Designing a minibinder against CheY

The target is the chemotaxis protein CheY from Treponema pallidum.

Target sequence: MISKQDFPTINDRVPAGQKPNGAPYRVLVVDDSMFVSKQIGQILTSEGYEVADTAVDGVDGVEKYKAMSPGVDLVTMDITMPKMDGITALEKILEFDKNAKVVIISALGKEELVKKALLLGAKNYIVKPLDRKKVLERIASVLK

Starting binder: QHSEDEEAAEEAAIDRMFDAFAERIERRLAEAGGDPEAYAEIKEEWDEALDRFVRLLERRRRRQ

Predicted complex (target, then binder):
């Protein structure tokens, strides 16, 4: 149970990262940058989400999604990773689970990739650099 | 039927809107030359435009 401002307050709210039954939403974070993955993880856990795992590339992300399914509520996916890029990973996750909730992470200058991802079925997007408020807003909108 | 014509017109409008946003963002990035303040302004504009685009896609998916 997590309070609205800091943990020891007496007037608790249900954190955005908790399901109605009190369990945390479980997020798979897919990014080849450990610093970005940690940044996303810190933002998520600050609001009661659970980081179910991190994946270092698209292939790793697809395999972990499948292995944990149906235990992943949301994926954050860097769409420009090498090896198996985020677009390919997005396609394979949606082939496996048509109801998968994927939020893409991108940077300015990648507008065609963003278009492709959203049209393929990604539910929302986040543009780097990460802003805590925007990250949480965009993720929460997908989970409602 | 009438819903098919509306759907096709909506698809074309969404596609044009996205391409216009993307083109404007590309131009502004090229003009900014890496200036961090300009980047932040462009990012905010892009975030707002994409939010509208995502909402349009959500509405379209619900009708299908």
């Amino acid at each position: 149970m997590i309070s609205k401002q800091d943990f020891p307050t007496i007037n608790d709210r249900v954190p955005a990262g908790q399901k109605p039954n009190g369990a945390p939403y479980r997020v798979l974070v897919v990014d080849d940058s450990m610093f970005v993955s940690k940044q996303i993880g810190q933002i998520l856990t600050s609001e009661g989400y659970e980081v179910a795992d991190t994946a270092v590339d698209g292939v790793d992300g697809v395999e972990k999604y499948k292995a944990m399914s149906p235990g992943v509520d949301l994926v954050t996916m860097d769409i420009t990773m090498p090896k198996m890029d985020g677009i390919t990973a997005l396609e394979k996750i949606l082939e496996f689970d048509k109801n998968a909730k994927v939020v893409i992470i991108s940077a300015l200058g990648k507008e065609e990739l963003v278009k492709k991802a959203l049209l393929l079925g990604a539910k929302n997007y986040i543009v780097k650099p990460l802003d805590r408020k925007k990250v949480l807003e965009r993720i929460a909108s997908v989970l409602k | 039927q009438h819903s098919e014509d509306e759907e096709a017109a909506e698809e074309a409008a969404i596609d044009r809107m996205f391409d216009a946003f993307a083109e404007r963002i590309e131009r502004r990035l090229a003009e900014a030359g890496g200036d961090p303040e300009a980047y932040a302004e462009i990012k905010e504009e892009w975030d707002e435009a994409l939010d509208r685009f995502v909402r349009l896609l959500e509405r379209r998916r619900r009708r299908q």

Nothing here has been measured: the structures and the binding outcomes are all computed predictions.

What happens with I14L and Y39L? The binder's Ile14, in helix 1, has no steady partner, while Tyr39, in helix 2, rests against target Leu108 and Pro129 and hydrogen-bonds to the Lys128 backbone. The design is predicted to bind about as tightly as the start, which remains the working design. Leu14 finds no partner either, and Leu39 only grazes Leu108. New contacts elsewhere, including binder Phe53 with target Leu119, may offset the loss.

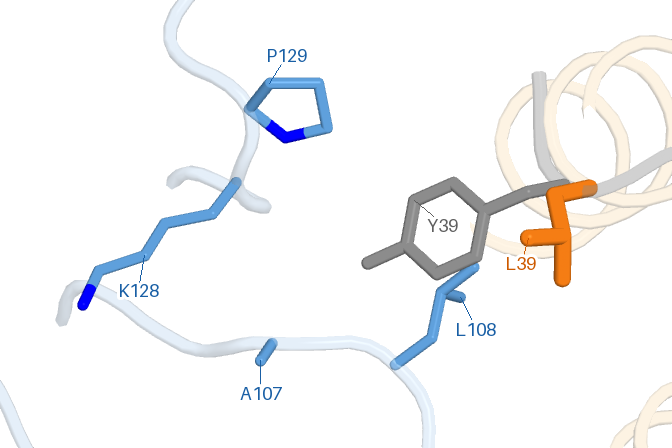
Y39L near target Leu108, Lys128 and Pro129, with the old side chain gray, the new one orange and target residues blue. In every panel, a dashed line is a polar contact in that particular model; the text counts only contacts that most of the models share.

How about D15A with L50F, where binder Asp15 forms a salt bridge with target Lys115, and Leu50, in helix 2, lies against target Val114 and Tyr125? A far weaker binder is expected. The design cannot be placed reliably on the target, so no contacts explain the loss or single out either substitution.

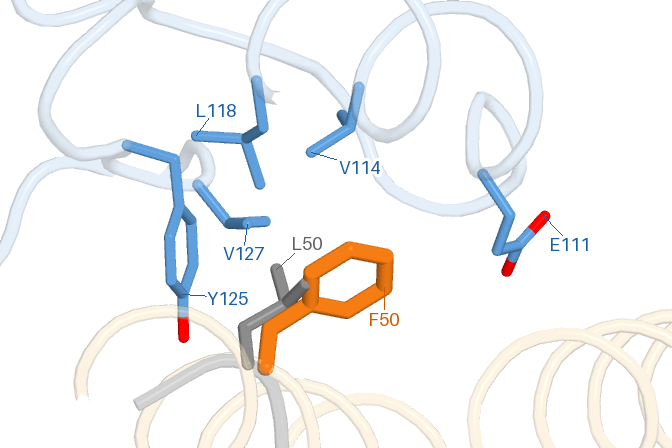
L50F among target Val114, Leu118 and Tyr125.

What if Y39W replaces the tyrosine beside target Leu108, Lys128 and Pro129, and L57V shortens a helix 2 leucine touching target Leu118? This design is predicted to bind more weakly. Trp39 keeps only Leu108, and Val57 scarcely reaches target Leu118 and Leu119. Poorer hydrophobic coverage may contribute, though this pairing cannot separate the substitutions.

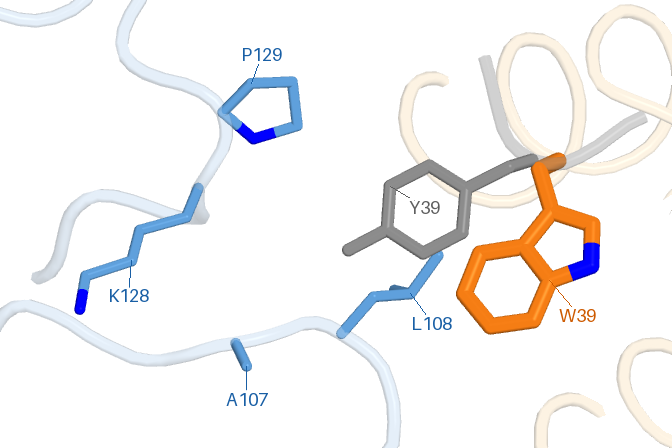
Y39W beside target Leu108, Lys128 and Pro129.

How does the binder respond to L29Y, L50M and V54L? Its Leu29 touches target Leu108, Leu50 meets target Val114 and Tyr125, and Val54 sits against target Leu118, Asn124 and Tyr125. Predicted binding is far weaker. No dependable bound arrangement emerges, leaving the cause unresolved.

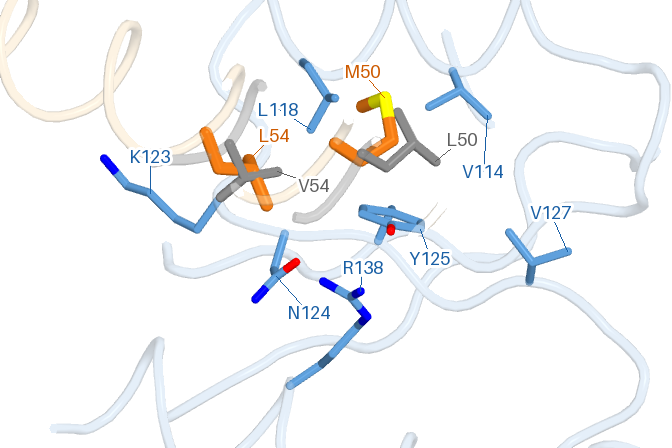
V54L and L50M facing target Val114, Leu118, Asn124 and Tyr125.

What does one added hydroxyl do? F18Y alters a helix 1 ring lying against target Glu111, Val114 and Lys115. The result is predicted to bind slightly more tightly and becomes the working design. Tyr18 gives up Val114 but stays against Glu111 and Lys115, now hydrogen-bonding to their backbone. Those bonds plausibly outweigh the contacts lost, which include binder Tyr39's hold on target Lys128 and Pro129.

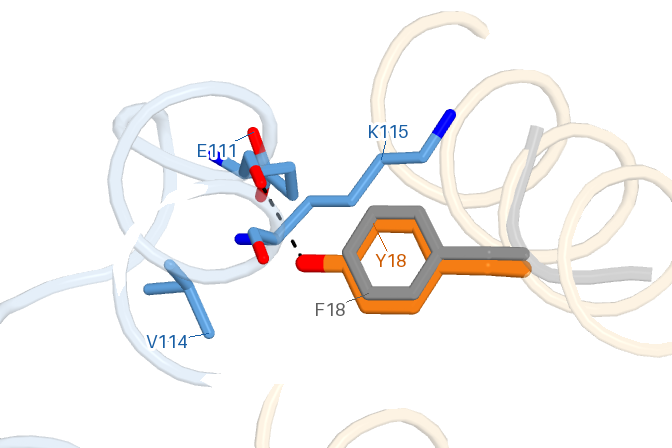
F18Y beside target Glu111, Val114 and Lys115.

What follows from L50W and V54R, with binder Leu50 on target Val114 and Tyr125, and binder Val54 on target Leu118 and Asn124? Expected binding hardly changes, so the working design stays. Trp50 keeps the leucine's partners, reaches target Leu118 and Arg138, and hydrogen-bonds to Asn124, while Arg54 touches only Asn124. The large ring may compensate by covering the hydrophobic surface that position 54 leaves.

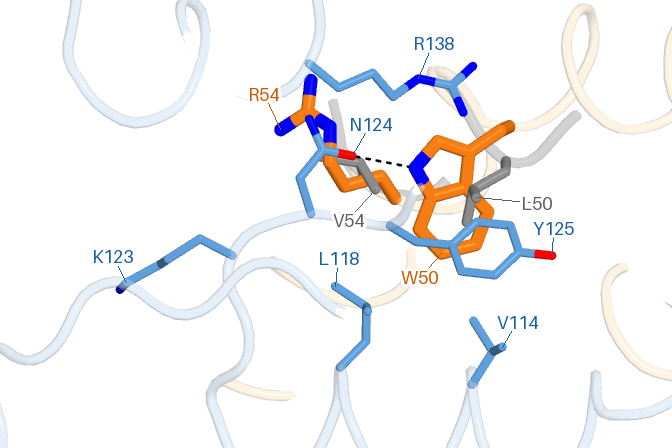
L50W and V54R near target Val114, Leu118, Asn124, Tyr125 and Arg138.

Where do D15A, K43M and D51Y lead? Binder Asp15 pairs with target Lys115; on helix 2, Lys43 lies along target Val127, Lys128 and Pro129, and Asp51 brushes target Arg138. The design is expected to be a weaker binder. Met43 contacts target Leu108 and Val127, while Ala15 and Tyr51 make only glancing contact. Losing a salt bridge with little in return may matter, but no substitution is isolated.

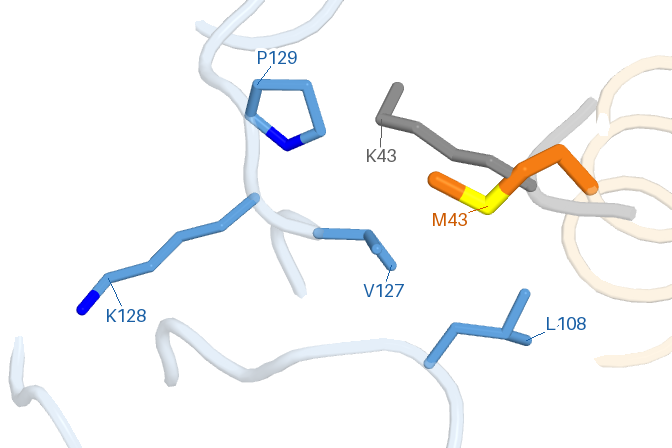
K43M beside target Leu108, Val127, Lys128 and Pro129.

What about adding a carbon at each of two helix 2 positions, with D47E and V54I? Asp47 makes a backbone hydrogen bond to target Arg138, and Val54 touches target Leu118 and Asn124. This design is predicted to bind more tightly, and both substitutions enter the working design. Glu47 forms a salt bridge with target Lys134 and meets target Tyr125 through packing and a backbone hydrogen bond. Ile54 adds Tyr125 to the valine's partners, and binder Asp51 now hydrogen-bonds to it too. Longer reach toward a positive charge and an aromatic ring probably helps, though the credit belongs to the pair.

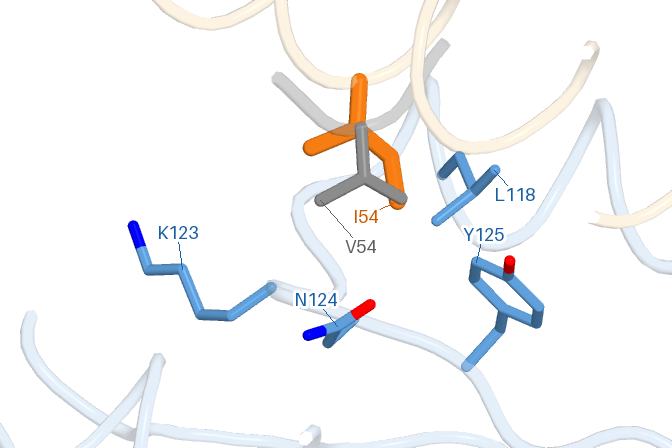
V54I against target Leu118, Asn124 and Tyr125.

How does Y39W fare alone, now that binder Tyr39 only skims target Leu108? Predicted binding is about the same, and the substitution is not kept. Trp39 sits more fully against Leu108, apparently to little effect. This hints that L57V caused the earlier loss, although the surrounding binder has since changed.

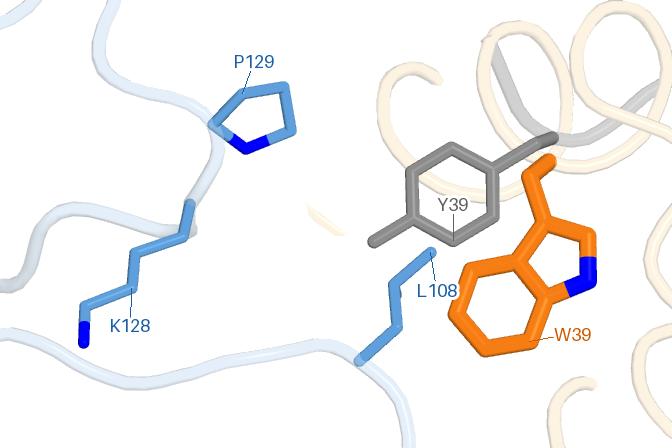
Y39W near target Leu108, Lys128 and Pro129.

What if D15V removes the salt bridge to target Lys115, while Y39E replaces the ring grazing target Leu108? The design is expected to be a comparable binder, and the working design stands. Val15 settles against target Leu119, and Glu39 against Leu108. A hydrophobic contact at position 15 may stand in for the charge pair, something the smaller alanine could hardly offer.

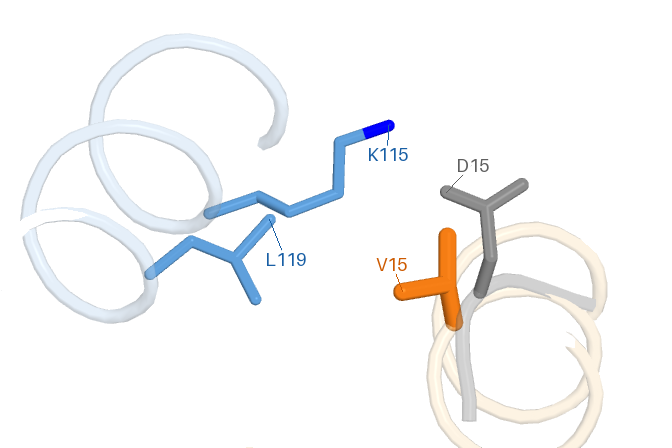
D15V beside target Lys115 and Leu119.

What comes of A30V, E44D and W46F? Binder Ala30 and Glu44 have no steady partners, while Trp46, in helix 2, lies against target Leu108 and Glu111. A slightly stronger binder is expected, and all three substitutions join the working design. Val30 stays out of contact and Asp44 just reaches target Lys134. Phe46 keeps the tryptophan's partners and adds target Val114 and Val127, suggesting that the smaller ring fits this largely hydrophobic patch better.

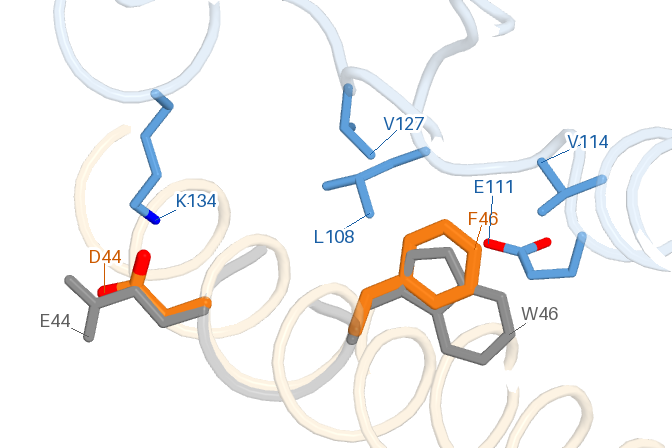
W46F and E44D with target Leu108, Glu111, Val114, Val127 and Lys134.

Does E26Q matter, at a helix 1 glutamate that currently has no steady target contact? The design is predicted to bind about as tightly, and Glu26 stays. Gln26 merely brushes target Glu111, so there is probably little repulsion for a neutral side chain to relieve.

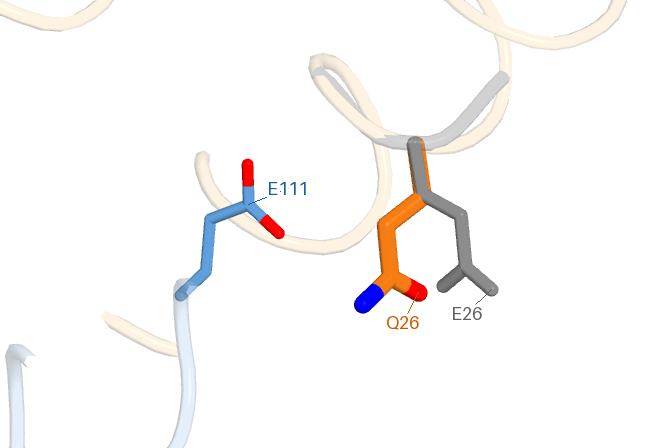
E26Q near target Glu111.

What does Y39L do by itself, with binder Tyr39 now resting on target Leu108? The design is predicted to bind far more weakly. Leu39 hardly reaches Leu108, and helix 1 changes its contacts: Asp15 loses its salt bridge with target Lys115, and Tyr18 loses target Glu111. The binder may have shifted as a whole. The local contacts do not explain why leucine was tolerated earlier, alongside I14L.

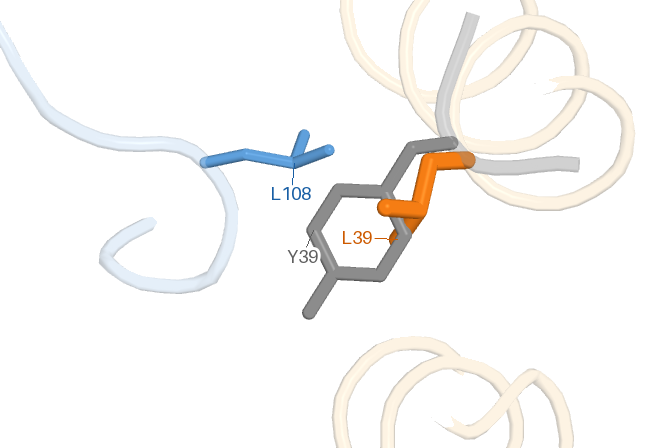
Y39L beside target Leu108.

And F46L, replacing the binder ring that touches target Leu108, Glu111, Val114 and Val127? This is expected to be a far weaker binder. Leu46 retains only Glu111 and Val127, and binder Ile42 also loses Leu108. Leucine seems too small to span the patch.

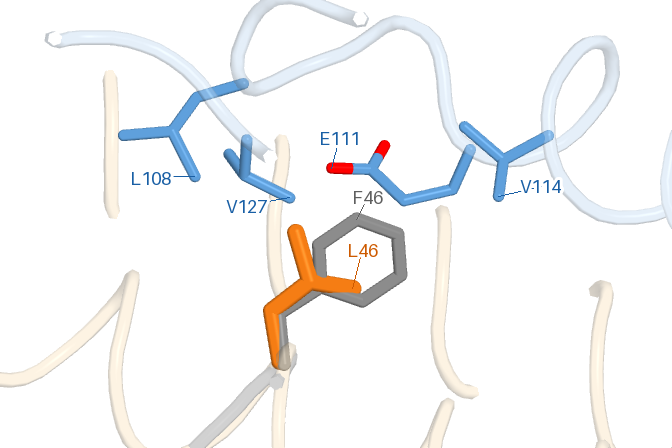
F46L among target Leu108, Glu111, Val114 and Val127.

What if F46W puts the larger ring back among those same target residues? Predicted binding is weaker, so Phe46 stays. Trp46 contacts Leu108, Glu111 and Val114 but misses Val127, which suggests that shape matters as well as size. This reversal also supports W46F as a source of the earlier slight gain.

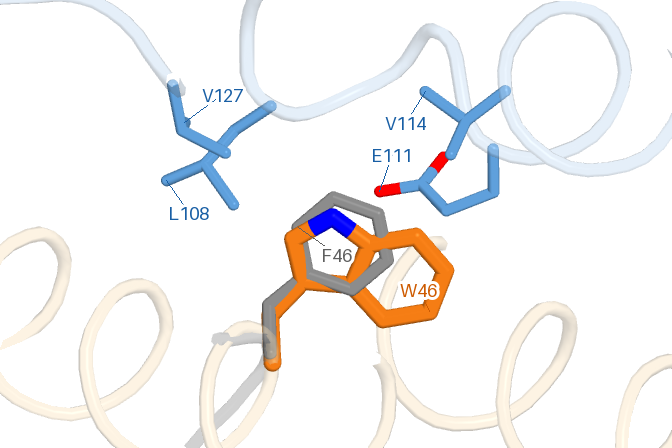
F46W among target Leu108, Glu111, Val114 and Val127.

The best design overall carries F18Y, A30V, E44D, W46F, D47E and V54I. It is predicted to bind far more tightly than the start, with a confidently modelled interface.

Final binder: QHSEDEEAAEEAAIDRMYDAFAERIERRLVEAGGDPEAYAEIKDEFEEALDRFIRLLERRRRRQ

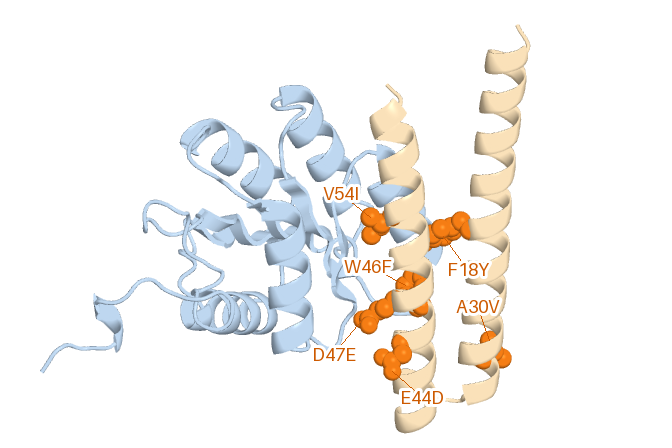
The whole final complex, with the target pale blue, the binder pale orange and the side chains that differ from the start as orange spheres.

So what does CheY want from a binder? The predictions favor a hydrophobic face on helix 2, with phenylalanine at position 46 spanning target Leu108, Val114 and Val127. Binder Leu50, Phe53, Ile54 and Leu57 continue that face over target Tyr125, Leu118 and Leu119, while binder Leu29, Tyr39, Ile42 and Lys43 gather around target Leu108. Around this core, they favor acidic side chains facing basic ones: binder Asp15 and Asp19 with target Lys115, binder Glu47 with target Lys134, and binder Asp51 with target Arg138. Glu47 and Ile54 are supported only as a pair, and the Asp15 bridge appears replaceable. At binder position 18, tyrosine is slightly preferred to phenylalanine, probably for its hydrogen bonds to the target backbone.

The predictions argue against leucine or tryptophan at binder position 46, and against leucine at 39 in the final setting. D15A, L29Y, K43M, L50F, L50M, D51Y, V54L and L57V also deserve caution, although each appears only in combination, so its own cost is unknown.